# Nanobody variants against copper resistance protein C

The target was copper resistance protein C from Dyella: MSLRHHFGTFLIAAACTVASLSASAHAILIDSTPKLNDTVSAGHVDMVFTYNSKIDQHRSRIVLVKEDKSETVLTIAANNTKPNELDTHADLTPGTYTIRWQALALDGHITRGDVPFTVTP

The starting nanobody, numbered sequentially rather than by an antibody scheme, was: QVQLQESGGGLVQPGGSLRLSCAASGFTSDYKFWSWVRQAPGEGREWVSTIRPSSGSAYYADSVKGRFTIARDNVKNTLYLLMDSLKSDDTAVYYCARAKQASIAGAYWGQGTQVTVSS

Predicted structure:
Amino acid sequence: MSLRHHFGTFLIAAACTVASLSASAHAILIDSTPKLNDTVSAGHVDMVFTYNSKIDQHRSRIVLVKEDKSETVLTIAANNTKPNELDTHADLTPGTYTIRWQALALDGHITRGDVPFTVTP
Amino acid sequence: QVQLQESGGGLVQPGGSLRLSCAASGFTSDYKFWSWVRQAPGEGREWVSTIRPSSGSAYYADSVKGRFTIARDNVKNTLYLLMDSLKSDDTAVYYCARAKQASIAGAYWGQGTQVTVSS
């Protein structure tokens, strides 16, 4: 355990706790399917949200927001081979939608964003 | 109108160092994230680092952690990437990008500056 992760610096007498390097980054969305302002066909829509680092897939949230502002929490599939992704899907009729994503980084920080998209017949 | 202009790229030997700069103009204060992104030949774009200009909080890709440092100068409205211990895998065009949310999707991008690491 490094003293620099702790209750002080070398100028500090207090003990500090260690943080993992893999847990130090905020989750930044680097790509998505649908892309921002994309148009996709109605029916089964697979969705993938790709982040800069590992995320807690179980405690992250993907919310589908419909034109009437109703919300549905989408089920996130476990993906042990791509721990920096949130995978989900929905069956969608034509309309305008927004994904409201909330990503929990492994260091406990939460980031949020929106991905608007359109579904056509 | 918004503008981003990168500079400071070049040819360098493995183990060498470079400092990239990105001059910005025209962005409103709601552009809360400033990033470096790189693209190697034949590859997709790879996120490198992000800083929040307001606080100076910085985040790095695992591939560059400990070797690269992102910094900003709010007075000069300039972003920097200090690159040390360069490897051939760092060869890419480096882009400056600015965004309103924690995402590089939908960001404004500069023209890029070429970094080539070869012996």
């Amino acid at each position: 355990m490094s003293l620099r992760h702790h209750f002080g610096t070398f100028l500090i007498a207090a003990a500090c706790t260690v943080a993992s390097l893999s847990a130090s980054a905020h989750a930044i969305l680097i790509d998505s399917t649908p892309k921002l302002n994309d148009t996709v066909s109605a029916g089964h829509v697979d969705m993938v949200f790709t982040y800069n680092s590992k995320i807690d897939q179980h405690r992250s949230r993907i919310v589908l927001v419909k034109e009437d502002k109703s919300e549905t929490v989408l089920t996130i599939a476990a993906n042990n081979t791509k721990p920096n992704e949130l995978d989900t899907h929905a069956d969608l009729t034509p309309g305008t939608y927004t994904i409201r994503w909330q990503a929990l980084a492994l260091d406990g920080h939460i980031t949020r964003g929106d991905v608007p998209f359109t579904v056509t017949p | 109108q918004v503008q981003l202009q990168e500079s400071g790229g070049g040819l360098v030997q493995p183990g060498g160092s470079l400092r990239l700069s990105c001059a910005a103009s025209g962005f409103t204060s709601d552009y809360k994230f400033w990033s470096w992104v790189r693209q190697a030949p034949g590859e997709g774009r790879e996120w490198v680092s992000t800083i929040r200009p307001s606080s100076g909080s910085a985040y790095y890709a695992d591939s560059v952690k400990g070797r690269f440092t992102i910094a900003r100068d709010n007075v000069k409205n300039t972003l920097y990437l200090l690159m040390d211990s360069l490897k051939s895998d760092d060869t890419a065009v480096y882009y400056c990008a600015r965004a309103k949310q924690a995402s590089i999707a939908g960001a404004y991008w500069g023209q890029g500056t070429q970094v080539t690491v070869s012996s």

All structures and binding changes described here were computed predictions, not experimental observations.

## CDR2 and the target's H26 loop

Round 1 tried Y59->K in the binder's CDR2. Y59 rested against target A25 and H26 and hydrogen-bonded to H26. With this edit, the modelled complex seemed more loosely bound, so the starting design remained the template, the best design so far. The lysine could not be placed reliably, but its flexible, charged side chain may have suited this loop poorly.

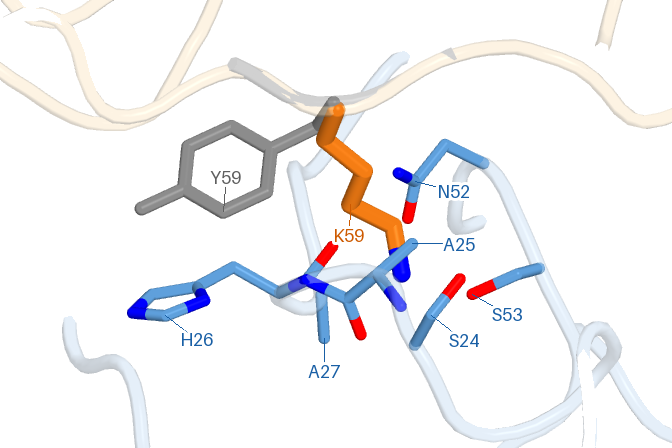
Y59->K laid onto the earlier pose near target A25 and H26, with the old side chain gray, the new one orange and target residues blue. The close-ups each come from a single predicted structure, whose polar contacts are dashed; the text goes by what most predictions agree on, which may be fewer bonds.

## CDR3 and the target's D114 strand

Round 2 combined Q101->K + S103->A in CDR3. Q101 lay against target G113 and hydrogen-bonded to the D114 backbone, while binder S103 touched target L29 and bonded to its backbone. This binder was predicted to engage the target far less tightly than the template. No dependable pose emerged; either edit might have cost a hydrogen bond.

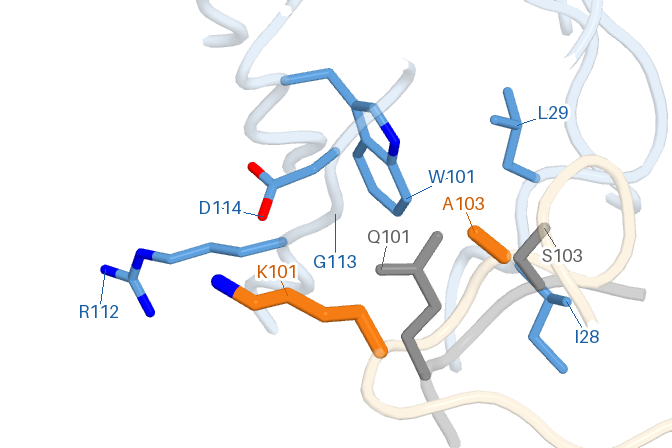
Q101->K + S103->A beside target L29, G113 and D114.

Round 3 made Q101->N, shortening the amide side chain that reached target G113 and D114. The template was expected to remain the better binder. The new geometry was uncertain, but asparagine offers the same chemistry with one carbon less, suggesting that reach mattered.

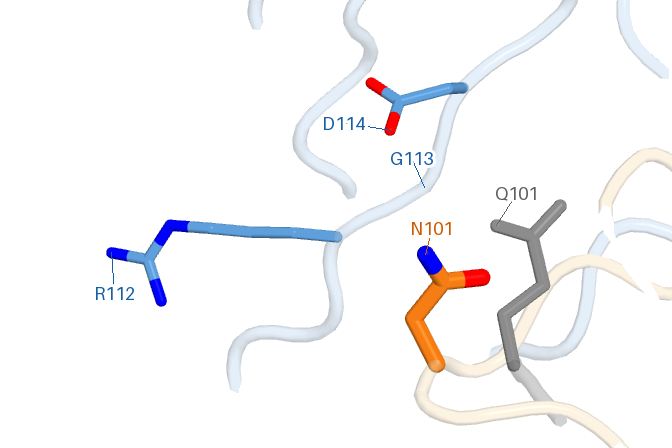
Q101->N with target R112, G113 and D114.

Round 4 paired Q101->D + I104->L. Besides Q101's contacts, this involved I104, which packed against target I30 and shared a backbone hydrogen bond with L29. In the predictions, the variant ranked below the template and had no reliable pose. Aspartate may have been too short, or repelled by target D114, though the edits were not separated.

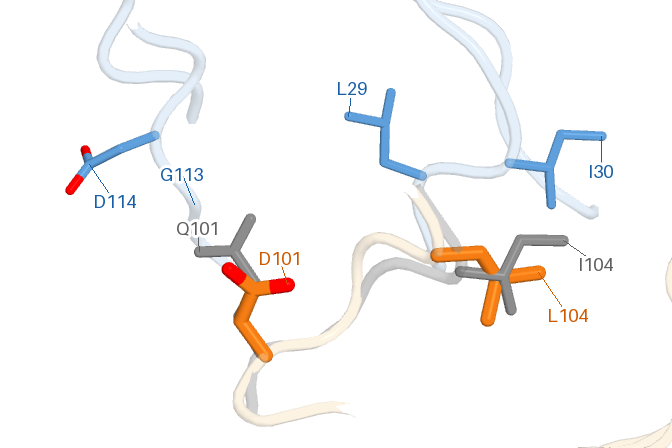
Q101->D + I104->L laid onto the earlier pose, with target L29, I30, G113 and D114.

## CDR2, CDR3 and the target's L29 strand

Round 5 introduced S54->D in CDR2, where the serine had no steady target contact. The variant roughly kept its predicted affinity, and the template stayed. Aspartate found no steady partner either, which probably explained the indifference, although the pose shifted and binder Y59 lost its packing against target A25.

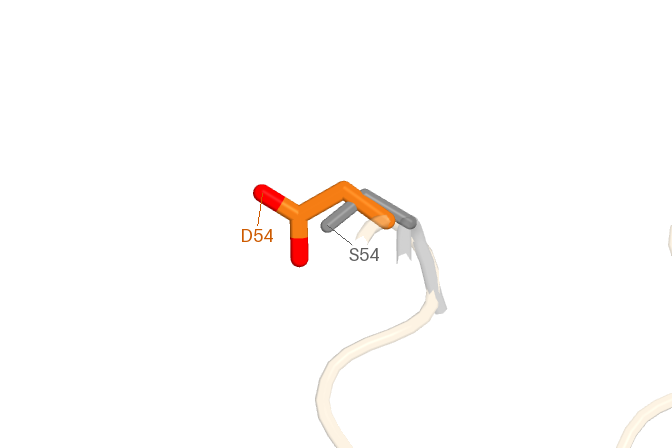
S54->D, with the old binder laid onto the new pose and no target residue close enough to draw.

Round 6 made A105->L in CDR3, where alanine only grazed target L29. Under this edit, the computed interface became much stronger, and the variant became the template. Leucine spread across target L29, I30 and D31, while binder Q101 gained a further hydrogen bond to target D114. The larger nonpolar side chain probably buried strand surface that alanine had left exposed.

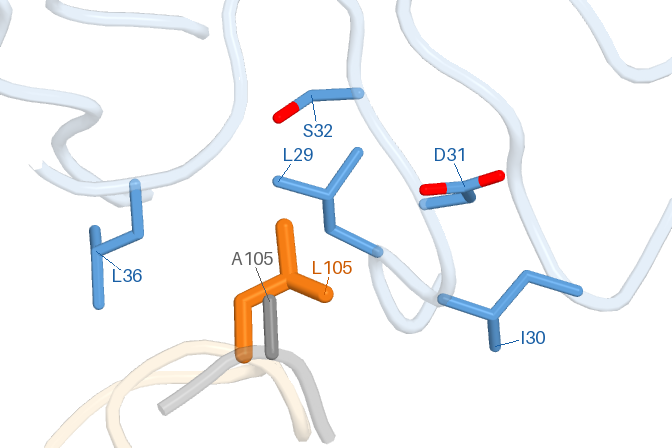
A105->L beside target L29, I30 and D31.

Round 7 tried S103->R + L105->Y. Both old residues touched target L29, and L105 also covered I30 and D31. The modelled complex seemed far more loosely bound than the template's. Its contacts could not be assigned with confidence, and either larger side chain might have crowded the strand.

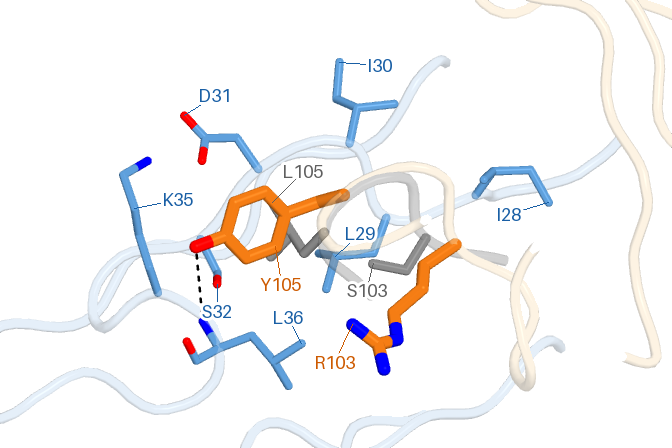
S103->R + L105->Y with target L29, I30 and D31.

Round 8 tested Q101->S, replacing the glutamine that lay on target G113 and bonded to D114. The resulting binder was predicted to engage the target much less tightly than the template. Although its pose was unresolved, serine was plausibly too short to preserve those bonds.

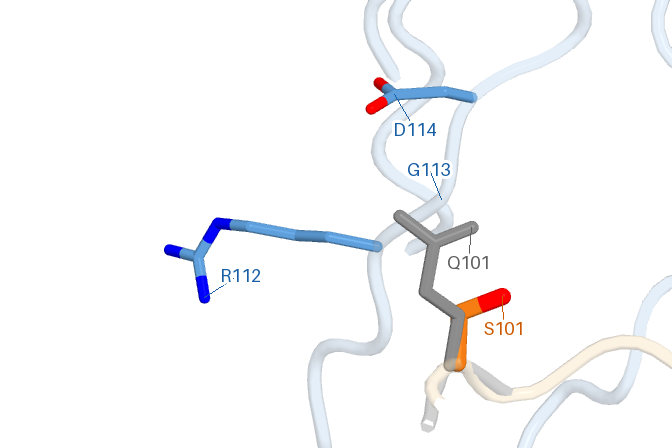
Q101->S near target G113 and D114.

Round 9 made A102->V in CDR3. A102 sat against target T111 and formed a backbone-to-backbone hydrogen bond with L29. The template was expected to be the better binder by far. No trustworthy pose resulted, but branched valine may have lacked room where the two backbones met.

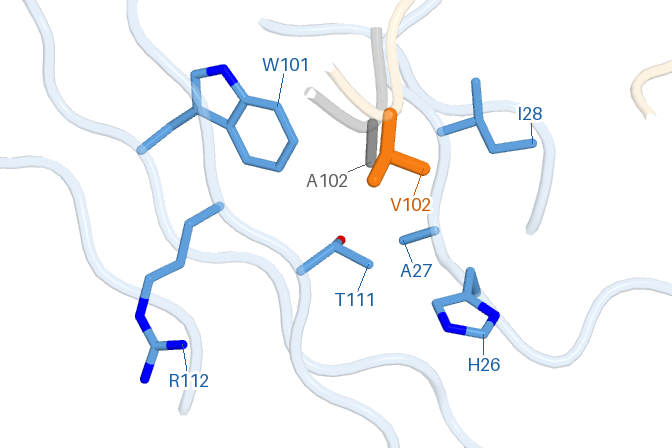
A102->V among target I28, W101 and T111.

Round 10 combined A99->M + I104->L in CDR3. A99 had no stable target contact, while I104 touched target I30 and paired with the L29 backbone. The variant ranked above the template in predicted binding, and both edits were carried forward. M99 brushed target I28, L104 kept isoleucine's contacts, and binder L105 traded target I30 for L36. Nonpolar packing may have settled more favorably, but neither edit could be credited alone.

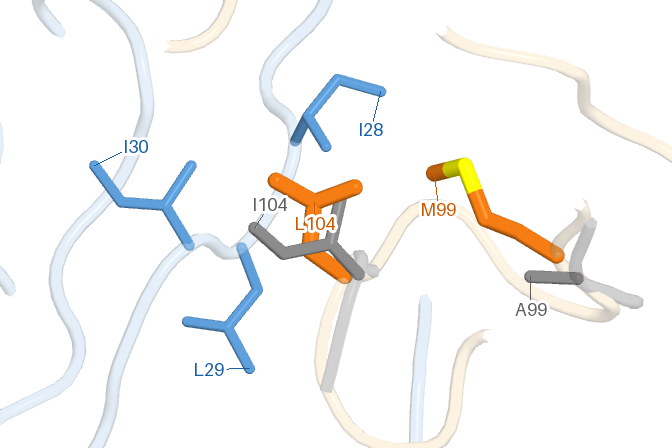
A99->M + I104->L with target I28, L29 and I30.

Round 11 tried S103->W, where serine lay against target L29. The variant lost much of its predicted affinity relative to the template and could not be positioned confidently. Tryptophan was probably too bulky for a site so close to the paired backbones.

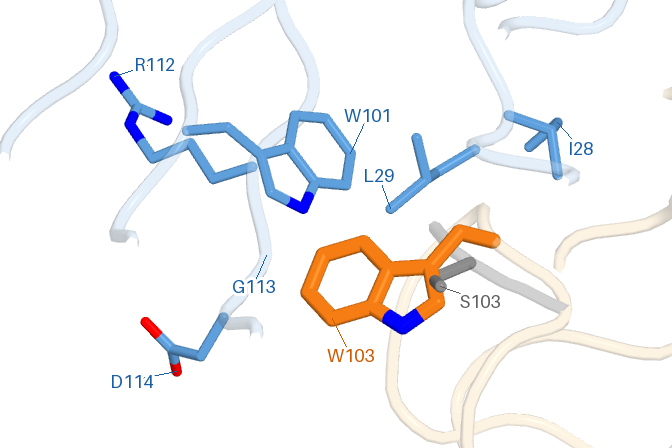
S103->W laid onto the earlier pose, near target L29, W101 and G113.

## Around target I28 and the neighboring strands

Round 12 made T50->F + M99->F, in CDR2 and CDR3 respectively. Both old side chains only skimmed target I28. The computed interface became far weaker than the template's. Both rings packed against I28, and F50 also met target H26, but the pose shifted and binder Y59 lost its hydrogen bond to H26. The added bulk may have displaced the binder from a better fit.

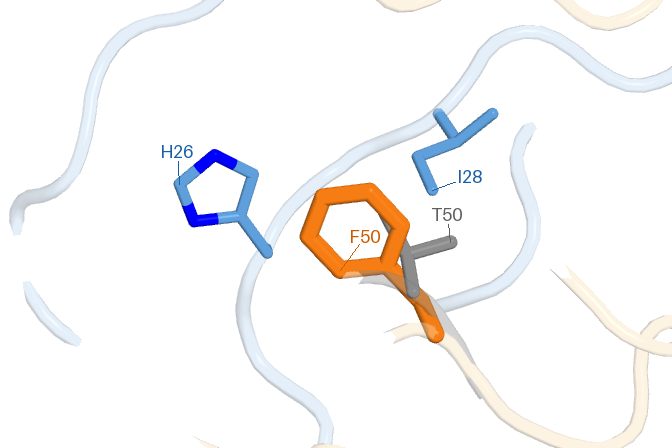
T50->F beside target H26 and I28.

Round 13 tested L104->W, where leucine touched target I30 and bonded to L29 through the backbone. The modelled complex seemed much more loosely bound than the template's. Tryptophan kept both contacts, and binder framework residue W47 reached target I28, but the pose moved and binder Q101 lost a hydrogen bond to target D114. Accommodating the ring probably compromised the fit elsewhere.

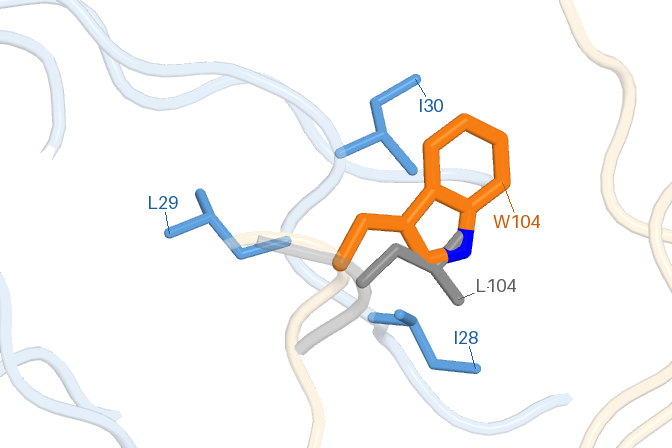
L104->W near target I28, L29 and I30, with the old binder laid onto the new pose.

Round 14 paired A102->F + L105->H. A102 contacted target T111 and the L29 backbone, while L105 covered target L29, D31 and L36. This binder was predicted to engage the target far less tightly than the template, with no clear pose. Phenylalanine may have overfilled a tight site, and polar histidine may have replaced leucine's packing poorly.

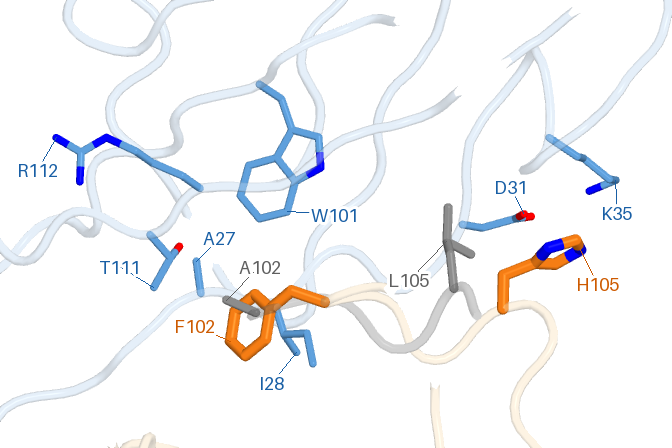
A102->F + L105->H with target I28, D31 and T111.

Round 15 combined T50->F + Q101->R. T50 lightly touched target I28, and Q101 met target G113 and D114. The template was expected to remain much the better binder. F50 packed against target H26 and I28, while R101 stayed on G113 and formed a salt bridge with D114. Binder A102 gained contact with target I28, but S103 lost L29. These contacts did not readily explain so large a drop; even a salt bridge was no guarantee of improvement.

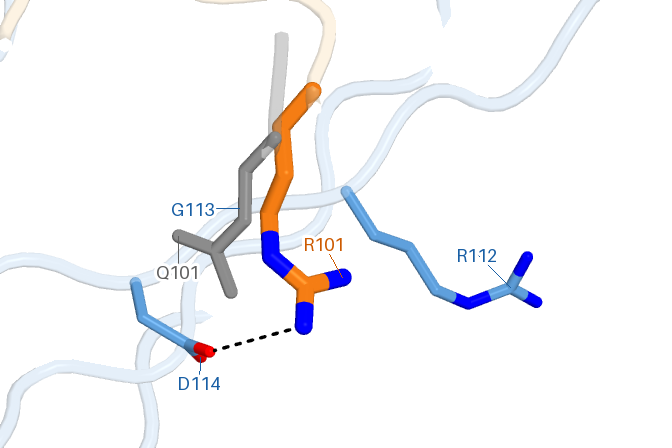
Q101->R with target R112, G113 and D114.

## CDR2 at target A25

Round 16 made Y59->S, replacing the tyrosine that lay against target A25 and H26 and hydrogen-bonded to H26. The variant ranked above the template in predicted binding and replaced it. Serine retained only the A25 contact, while binder T50 now packed against target I28. A small, uncharged residue may have let CDR2 settle closer, which lysine would not have allowed.

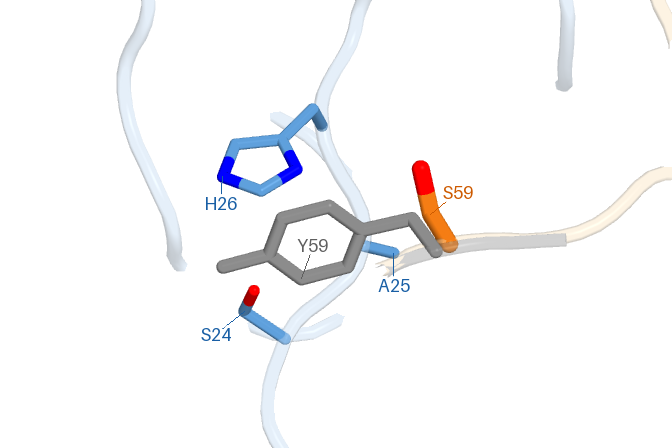
Y59->S beside target S24, A25 and H26.

## The whole interface

The best design carried Y59->S + A99->M + I104->L + A105->L. It was predicted to bind far better than the start, with a confidently modelled interface.

Its sequence was: QVQLQESGGGLVQPGGSLRLSCAASGFTSDYKFWSWVRQAPGEGREWVSTIRPSSGSASYADSVKGRFTIARDNVKNTLYLLMDSLKSDDTAVYYCARMKQASLLGAYWGQGTQVTVSS

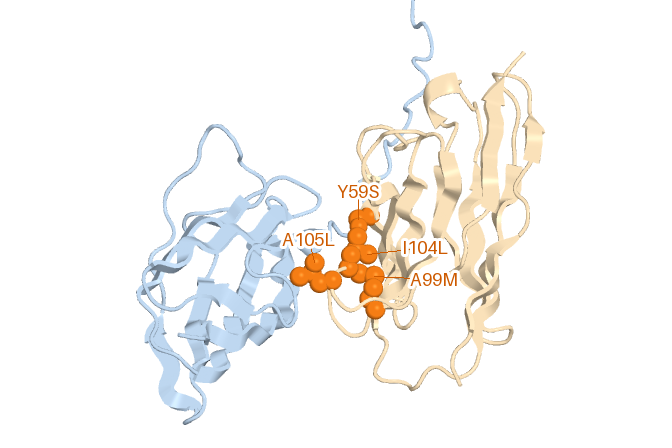
The final complex, with the target pale blue, the binder pale orange and side chains that differ from the start as orange spheres.

The predictions favored a CDR3 that paired with the target's L29 backbone through binder positions 102 and 104. They preferred small alanine at 102 against target T111, serine at 103 against L29, and a medium aliphatic residue at 104 against I30. Leucine at binder position 105, covering target L29, D31 and L36, gave the clearest single gain. At binder position 101, they favored glutamine, long enough to hydrogen-bond with target D114.

Along the target's loops, binder F33, W47, T50 and S59 met H26, N52, I28 and A25 respectively, with a small neutral side chain preferred at 59. The predictions disfavored lysine at 59, shorter residues at 101, added bulk at 102 and tryptophan at 103 or 104. Charges at 101 and aromatic rings at 50, 99 or 105 also fared poorly, though these were tested only alongside other edits.